# Designing a nanobody against the protease Prp

Our target was Prp, a ribosomal processing cysteine protease from Bacillota.

Target sequence: MTEVVLFRDTEHNIVGYVAEGHSGYGEHGEDIVCAAISVLTQTALLSLNRVCEIREKDIEFELEDGYIRAMLSGDIEAEAREKANIVLGSMTVGLESVAEQYPDFITLKYREVD

Starting nanobody, numbered sequentially along the chain: EVQLQASGGGFVQPGGSLRLSCAASGSISGLNAIGWFRQAPGKEREFVSAILVQFESGSYYADSVKGRFTISRDNSKNTVYLQMNSLRAEDTATYYCAPTLLLGSARSVAYWGQGTQVTVSS

A model of the two together, with the target as the first chain:
Amino acid sequence: MTEVVLFRDTEHNIVGYVAEGHSGYGEHGEDIVCAAISVLTQTALLSLNRVCEIREKDIEFELEDGYIRAMLSGDIEAEAREKANIVLGSMTVGLESVAEQYPDFITLKYREVD
Amino acid sequence: EVQLQASGGGFVQPGGSLRLSCAASGSISGLNAIGWFRQAPGKEREFVSAILVQFESGSYYADSVKGRFTISRDNSKNTVYLQMNSLRAEDTATYYCAPTLLLGSARSVAYWGQGTQVTVSS
Repeated sequence: MTEVVLFRDTEHNIVGYVAEGHSGYGEHGEDIVCAAISVLTQTALLSLNRVCEIREKDIEFELEDGYIRAMLSGDIEAEAREKANIVLGSMTVGLESVAEQYPDFITLKYREVD
Repeated sequence: EVQLQASGGGFVQPGGSLRLSCAASGSISGLNAIGWFRQAPGKEREFVSAILVQFESGSYYADSVKGRFTISRDNSKNTVYLQMNSLRAEDTATYYCAPTLLLGSARSVAYWGQGTQVTVSS
């Protein structure tokens, strides 16, 4: 079971996420879900830098075995933030699709931040 | 198309050090992460350490090696290194480097190249 938390601002834009799961890929179907979540969350993190041109120092992130966290931080220019909203929105669409199709393997939650 | 070749293994006494190299045959810029994995006889391959290709601070480690091992890269040489310090008998294994889609998971590796043997013994 993987738990994914999406953090939203008051305009409903995603500003960060945490994904945490079991370290073992043992059950049928669980490997597929873990792979999907990992690609979606990793690609989003890389895209904040590569596509949105947000500097590494303006992204708070933490990586461990079976764990990824990323949060937009610092003063991010409006244009880069609009690109980030699109990138993180695309990741969210993917995660929602996985959660709808595989409800026994993923819990998707939203949290508001101010 | 990008091939990763691990090297630098050997025999070392407990407490000793080795530096492993993972040389890429071409640009690694299209990869998400490069990881080190190891396999002791009779055990499954396990994660050791990984680095996100485009981030300077994107490295992380299995708990069993934190504080003893350091992963790094030299972009000018398309090479990732694993500096292993304070080696212990339980670090004895064949070490592999590979591109990975899942951070910290050997199951995300599509192909394994040749490994390099590390033997820690008095």

Nobody measured binding here; every structure and outcome came from a computational prediction.

## 1. Positions 54, 103, 104 and 107

We begin with p.Gln54Tyr in CDR2 and p.Leu103Ser, p.Gly104Tyr and p.Arg107Asn in CDR3, a mutant predicted to bind worse than its parent, the starting nanobody. Tyr104 found the target's Glu64 and Asp65, but position 54 lost its hydrogen bond to target Arg50, and position 103 nearly let go of Gln42. The pose shifted, and salt bridges vanished between binder Arg107 and target Asp31, and binder Lys66 and target Glu64. We kept the parent.

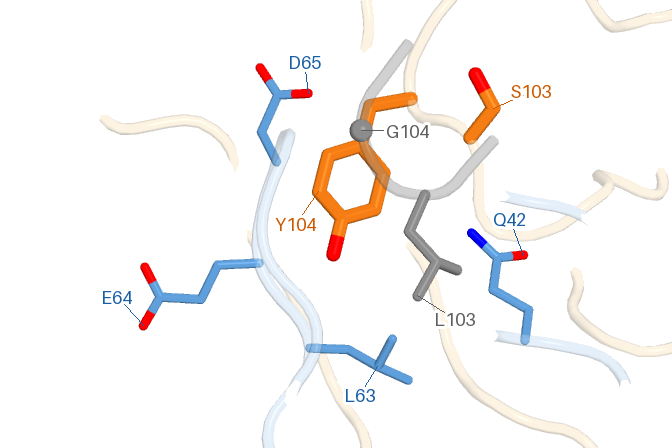
Substitutions p.Leu103Ser and p.Gly104Tyr near target Gln42, Glu64 and Asp65, with old side chains gray, new ones orange and target residues blue. Throughout, dashed lines are the polar contacts of just the one model drawn; the text counts only contacts that most of the models share.

## 2. Positions 32 and 105

Pairing p.Asn32Phe in CDR1 with p.Ser105Gly in CDR3 gave a mutant predicted to bind better, and it became the parent. Asn32 had touched only the target's Leu46, whereas the phenyl ring covered Val39, Gln42 and Leu46, a largely nonpolar helical face. Position 105 gave up target Tyr25, while binder Leu102 gained backbone hydrogen bonds to target Ser38 and Gly66. Either substitution may have contributed.

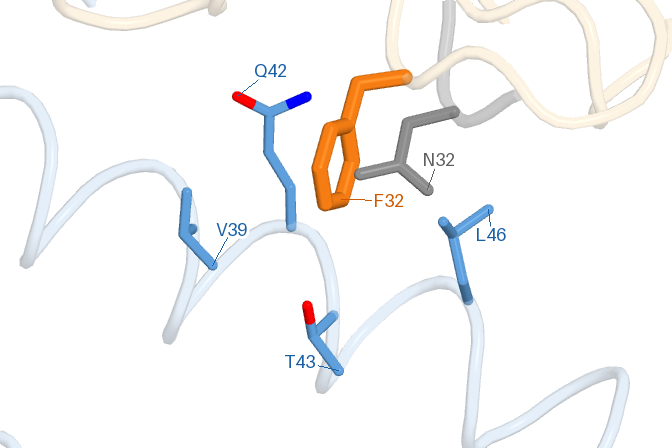
Substitution p.Asn32Phe beside target Val39, Gln42, Thr43 and Leu46.

## 3. Position 101

With p.Leu101Ile, in CDR3, the nanobody was predicted to bind worse. Isoleucine kept the target's Ala35 and Ser38 but traded Val39 for Gln42. Next door, binder Leu102 lost its hydrogen bond to Ser38 and its contact with Tyr67, and Leu103 left target Ala19. Branching closer to the backbone may have nudged the loop, so leucine stayed.

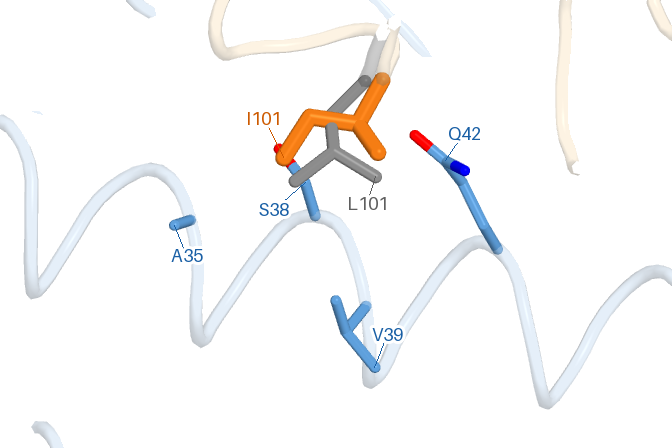
Substitution p.Leu101Ile against target Ala35, Ser38, Val39 and Gln42.

## 4. Position 52

The CDR2 mutant p.Leu52Met was predicted to bind better. Leucine had rested on the target's Leu63 alone, and methionine reached Leu45 and Leu46 as well. Its longer, flexible side chain probably suited this hydrophobic patch between helix and strand. We carried it forward.

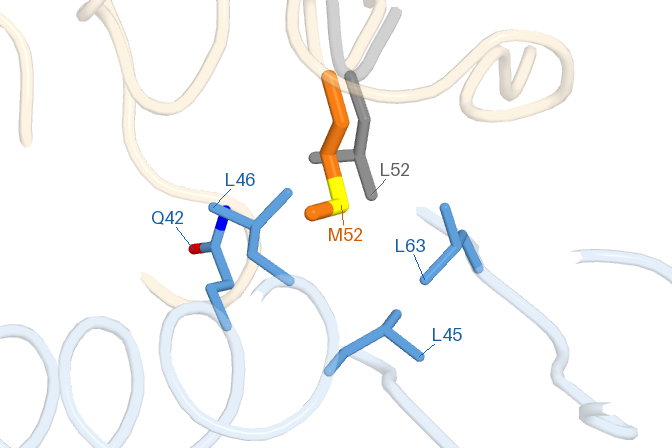
Substitution p.Leu52Met among target Leu45, Leu46 and Leu63.

## 5. Positions 58 and 102

Next came p.Gly58Leu in CDR2 with p.Leu102Asp in CDR3, predicted to bind far worse and set aside. No reliable pose emerged, so we can reason only from the parent. There, Gly58 grazed the target's Leu63, and Leu102 nestled against Gln42, Leu63, Tyr67 and Ile68. Burying a charge among those residues would probably be costly, though the added bulk at 58 might also have mattered.

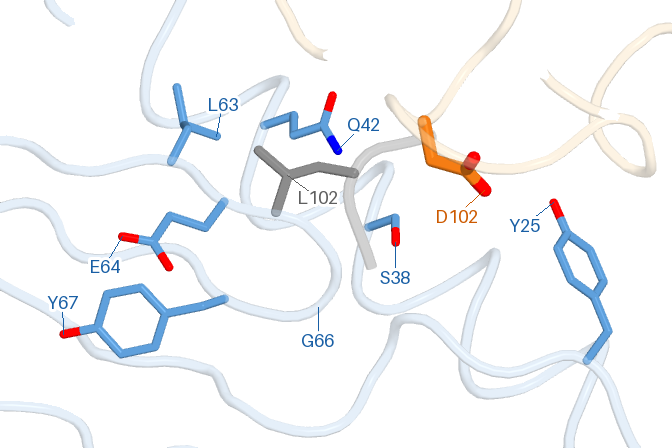
Substitution p.Leu102Asp with target Ser38, Gln42, Leu63 and Tyr67.

## 6. Positions 54, 100, 102 and 107

Combining p.Gln54Phe, p.Thr100Gly, p.Leu102Pro and p.Arg107Gly also produced a mutant predicted to bind far worse, with no trustworthy pose. Thr100 had made no lasting contact, but the parent's other three residues had polar partners on the target: Arg50 for Gln54; Ser38, Gln42 and Gly66 for the Leu102 backbone; and Gly26 and Asp31 for Arg107. Proline lacks a backbone NH, and the phenylalanine and glycine could not replace those side-chain bonds. The parent stood.

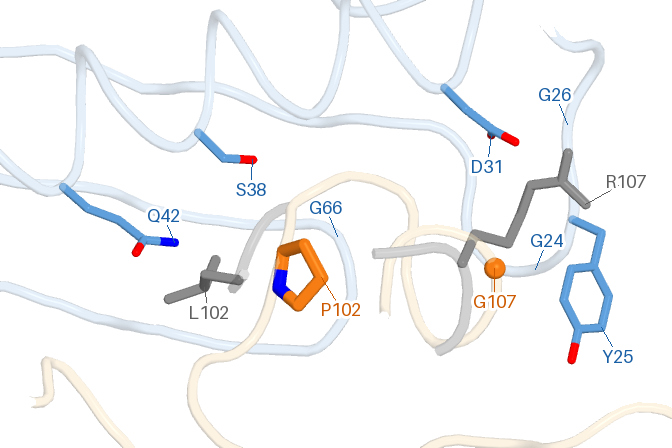
Substitutions p.Leu102Pro and p.Arg107Gly near target Gly26, Asp31, Ser38 and Gly66.

## 7. Positions 32 and 54

The mutant carrying p.Phe32Glu and p.Gln54Tyr was predicted to bind worse and was dropped. Glu32 hydrogen-bonded to the target's Gln42 and Thr43 but abandoned Val39. Tyr54 lay against target Leu46 and Arg50 without glutamine's hydrogen bond. Notice that new polar contacts did not rescue this pair, perhaps because glutamate pays heavily for shedding water.

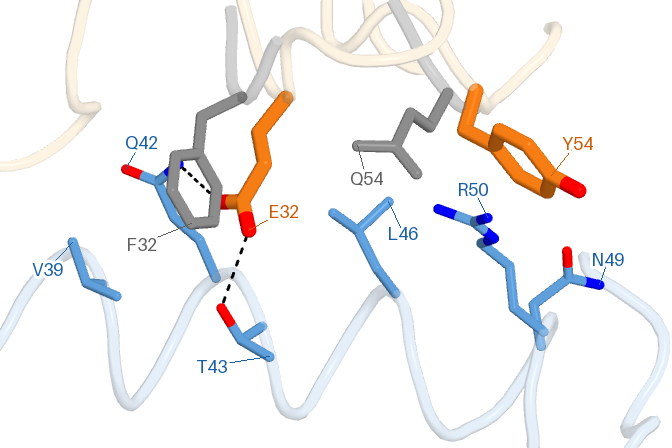
Substitutions p.Phe32Glu and p.Gln54Tyr along target Val39, Gln42, Thr43, Leu46 and Arg50.

## 8. Positions 31, 33, 102 and 109

Now take p.Leu31Phe and p.Ala33Gln in CDR1, with p.Leu102Ala and p.Val109Pro in CDR3. This mutant was predicted to bind better, and all four substitutions entered the parent. Gln33 made a new hydrogen bond to the target's Gln42. Ala102 surrendered leucine's packing on Leu63, Tyr67 and Ile68 and the bond to Ser38, yet kept backbone bonds to Gln42 and Gly66, suggesting that a large side chain was dispensable. Positions 31 and 109 had no steady target contact before or after, and we cannot divide the credit.

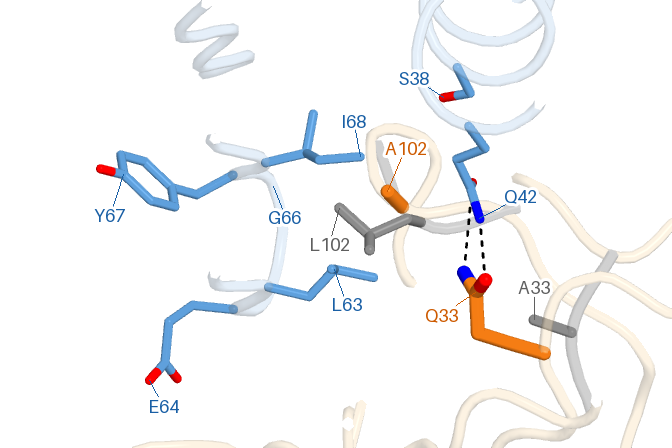
Substitutions p.Leu102Ala and p.Ala33Gln around target Ser38, Gln42, Leu63 and Gly66.

## 9. Positions 54 and 58

Together, p.Gln54Tyr and p.Gly58Trp were predicted to bind worse, leaving the parent in place. Where glycine had brushed the target's Phe61, tryptophan spread over Phe61, Glu62 and Leu63 and hydrogen-bonded to the Leu63 backbone. However, binder Ser57 lost its bonds to target Glu56, Phe32 left target Val39, and position 54 again lost its bond to Arg50. Those losses may have outweighed the extra packing.

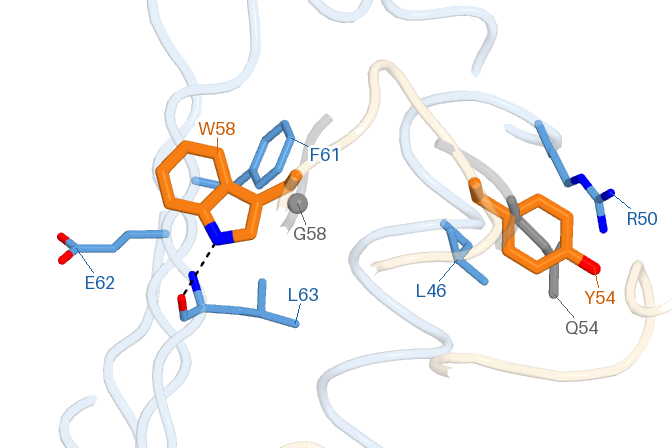
Substitutions p.Gln54Tyr and p.Gly58Trp near target Arg50, Phe61, Glu62 and Leu63.

## 10. Positions 32, 57, 103 and 107

For p.Phe32Leu, p.Ser57Phe, p.Leu103Tyr and p.Arg107Lys, the mutant was predicted to bind far worse and went no further. Leu32 retained only the target's Gln42, Phe57 lacked serine's side-chain bond to target Glu56, and Lys107, although still positive, missed Asp31. Tyr103 packed more widely than leucine, adding target Cys34 and Ile68, but its backbone bond to Ser38 disappeared, as did those from binder Ala102 to Gln42 and Gly66. The larger ring may have displaced the loop.

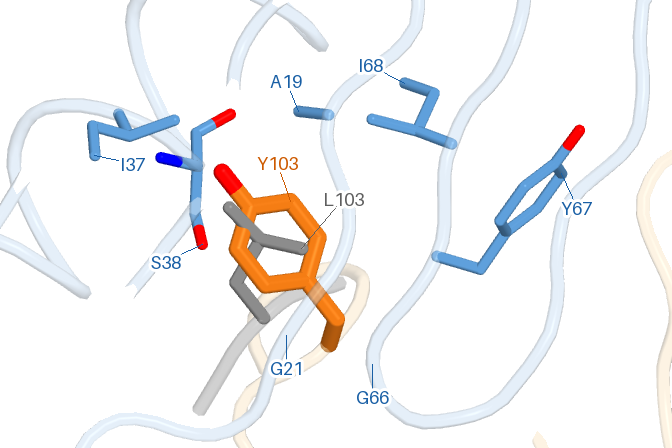
Substitution p.Leu103Tyr among target Ala19, Ile37, Ser38, Tyr67 and Ile68.

## 11. Position 103

On its own, p.Leu103Val was predicted to bind worse. Valine kept the backbone bond to the target's Ser38 and touched Ile68, but lost leucine's contacts with Ala19, Ile37, Gly66 and Tyr67. Binder Ala102 also came away from Gln42. Valine seemed too short for this pocket, and we retained leucine.

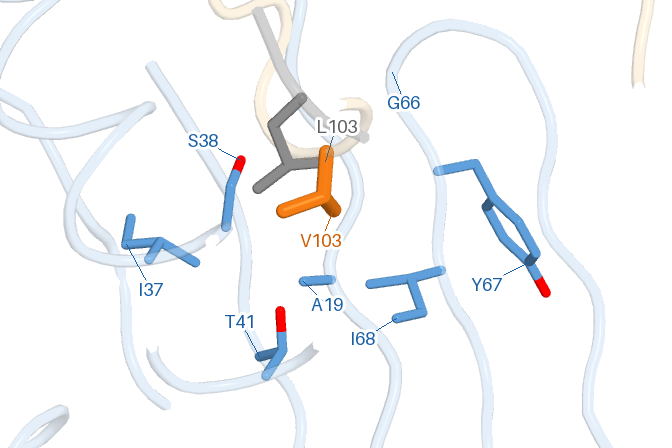
Substitution p.Leu103Val beside target Ala19, Ile37, Ser38 and Ile68.

## 12. Position 32

What about p.Phe32Trp? It was predicted to bind worse, so phenylalanine remained. The indole kept the target's Val39 and Gln42 and hydrogen-bonded to Thr43, but lost Leu46. Farther away, binder Arg107 lost its salt bridge to target Asp31, hinting that the bigger ring altered how the nanobody sat.

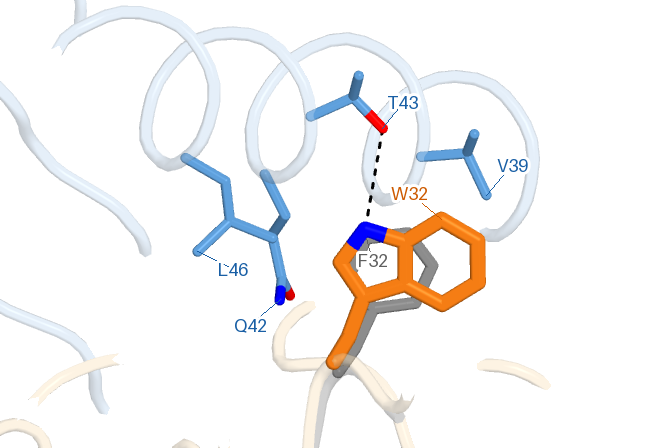
Substitution p.Phe32Trp against target Val39, Gln42, Thr43 and Leu46.

## 13. Position 54

Taken alone, p.Gln54Phe was predicted to bind worse and was discarded. The ring still touched the target's Leu46 but could not hydrogen-bond to Arg50, and neighboring binder Phe55 lost its own contact with Leu46. This single substitution was our clearest evidence that glutamine's amide mattered, consistent with the earlier tyrosine mutants.

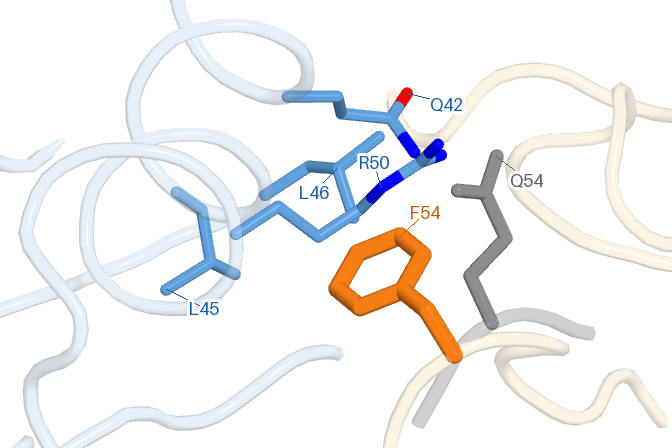
Substitution p.Gln54Phe near target Leu46 and Arg50.

## 14. Positions 32 and 56

A mutant with p.Phe32Leu and the CDR2 substitution p.Glu56Thr was predicted to bind worse. Both chains had a Glu56, so follow closely: the binder's new threonine kept the backbone bond to the target's Glu56 and added a side-chain bond. Leu32, meanwhile, lost target Val39 and only skimmed Gln42, Thr43 and Leu46. That thinner packing was the likelier cause, though unproven, and neither substitution was kept.

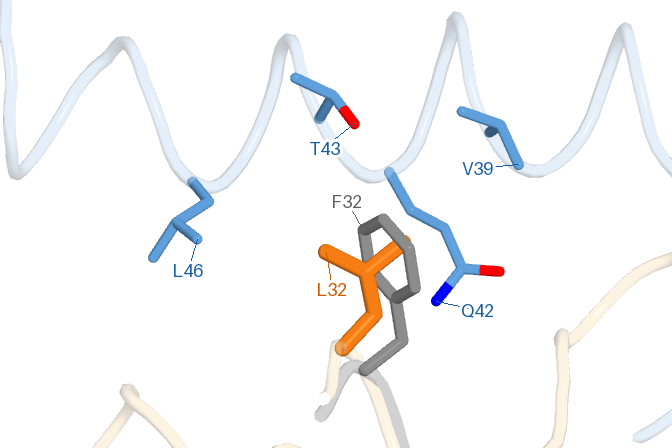
Substitution p.Phe32Leu facing target Val39, Gln42, Thr43 and Leu46.

## 15. Position 105

Introducing p.Gly105Arg gave a nanobody predicted to bind worse. Arginine formed a salt bridge with the target's Asp65, which glycine had hardly touched. But binder Leu101 lost its packing on target Ala35, and Ala102 its packing on Gln42. Perhaps glycine's flexibility helped the loop settle more than this charge pair did. Glycine stayed.

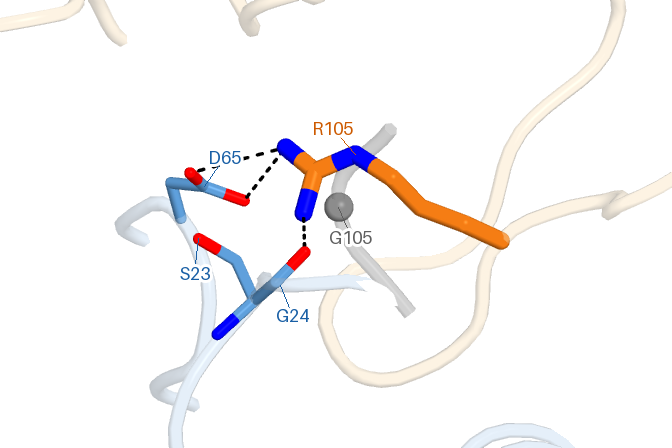
Substitution p.Gly105Arg near target Ser23, Gly24 and Asp65, with the old binder laid onto the new pose.

## 16. Positions 58 and 107

The combination of p.Gly58Leu and p.Arg107Tyr was predicted to bind far worse, and we left it behind. Leu58 gained packing on the target's Phe61 and Leu63, but uncharged Tyr107 merely grazed Asp31, forfeiting the salt bridge. The pose moved, and binder Glu56 and Ser57 both lost their hydrogen bonds to target Glu56. As with Trp58, bulk here coincided with CDR2 losing bonds.

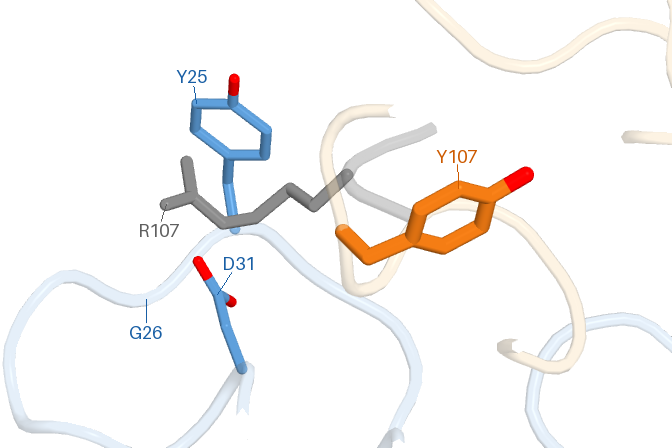
Substitution p.Arg107Tyr beside target Tyr25, Gly26 and Asp31.

## 17. Positions 57, 103, 105 and 107

With p.Ser57Leu, p.Leu103Ile, p.Gly105Lys and p.Arg107Gly, the nanobody was predicted to bind far worse, and the parent held. Leu57 exchanged serine's side-chain bond to target Glu56 for packing on that residue and Phe61. Ile103 traded target Ile37 and Gly66 for contacts including Cys34 and Ile68, and Lys105 leaned on Tyr25. Gly107 left Asp31 altogether. The lost polar anchors were plausible causes, but none was isolated.

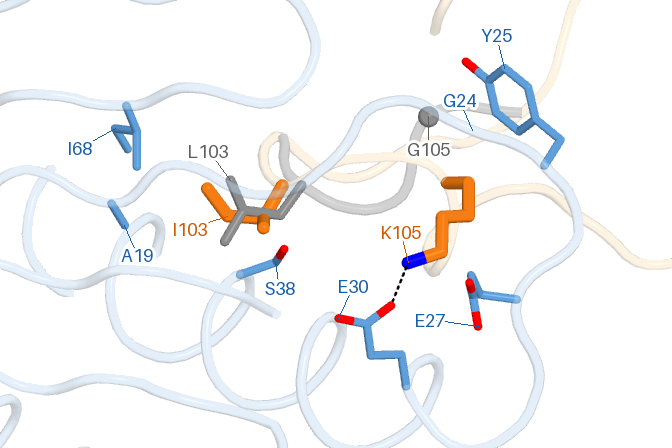
Substitutions p.Leu103Ile and p.Gly105Lys near target Ala19, Tyr25, Ser38 and Ile68.

## 18. Positions 52 and 104

We turn to p.Met52Phe with p.Gly104Asp, predicted to bind worse and not adopted. Phe52 reached the target's Leu45, Leu46 and Leu63, whereas methionine in this parent held only Leu63. Asp104, replacing a glycine that skimmed target Ser38, touched Cys34 but placed a negative charge near Asp31, and binder Arg107's salt bridge disappeared. Repulsion was a reasonable explanation, leaving the merit of Phe52 unsettled.

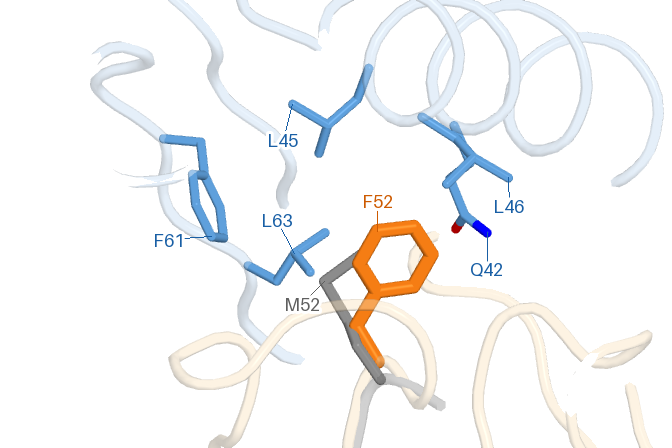
Substitution p.Met52Phe among target Leu45, Leu46, Phe61 and Leu63.

## 19. Position 102

The mutant p.Ala102Gln was predicted to bind worse, so alanine stayed. Glutamine made only glancing contact with the target's Ser38, and alanine's packing on Gln42 and backbone bonds to Gln42 and Gly66 were gone. Since leucine had fitted here, polarity seemed a likelier problem than size alone.

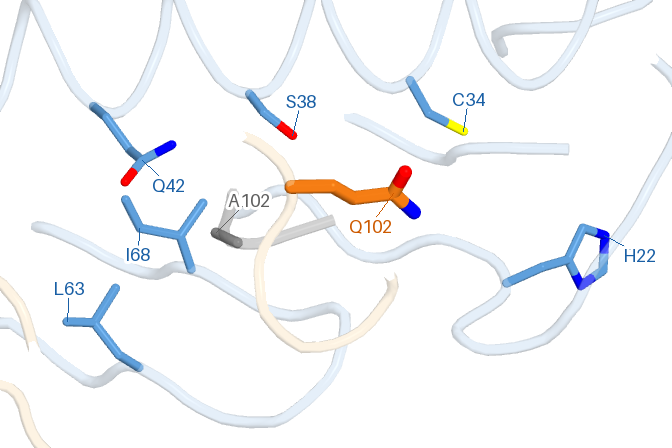
Substitution p.Ala102Gln near target Ser38, Gln42, Leu63 and Ile68.

## What the predictions favored

The best design was mutant 8, which carried p.Leu31Phe, p.Asn32Phe, p.Ala33Gln, p.Leu52Met, p.Leu102Ala, p.Ser105Gly and p.Val109Pro. It was predicted to bind far better than the starting nanobody, with a confidently modelled interface.

Its sequence: EVQLQASGGGFVQPGGSLRLSCAASGSISGFFQIGWFRQAPGKEREFVSAIMVQFESGSYYADSVKGRFTISRDNSKNTVYLQMNSLRAEDTATYYCAPTLALGGARSPAYWGQGTQVTVSS

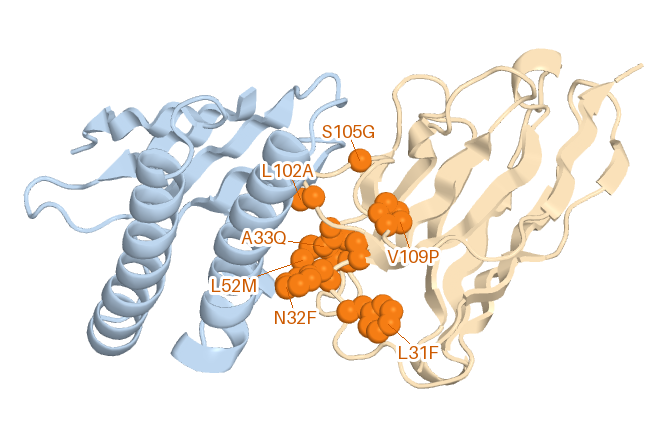
The final complex, with the target pale blue, the binder pale orange and side chains that differ from the start as orange spheres.

So what did Prp want? Along its helix, the predictions favored phenylalanine at binder position 32, covering Val39, Gln42 and Leu46, with Gln33 bonding to Gln42. In CDR2 they favored flexible, hydrophobic Met52 against target Leu63, and Gln54 to hydrogen-bond with Arg50. Binder Ser57 held target Glu56, and Phe55, never varied, lay across target Leu45, Leu46 and Phe61. The framework helped too, with Phe47 and Tyr60 on the target's Leu63 to Asp65 stretch and Lys66 paired with Glu64.

In CDR3, the favored pattern was leucine at 101, a nonpolar residue at 102 with its backbone free to hydrogen-bond, and leucine at 103 against target Ala19, Ile37 and Tyr67. Glycine at 105 and arginine at 107, paired with target Asp31, completed it.

The predictions argued against aromatics at 54, shortening 103, and polar residues at 102. With less certainty, because they came in combinations, they disfavored bulk at 57 or 58, proline at 102, negative charge near target Asp31, and any replacement for Arg107. Above all, a new contact seldom paid when the existing hydrogen bonds and packing were disturbed to make it.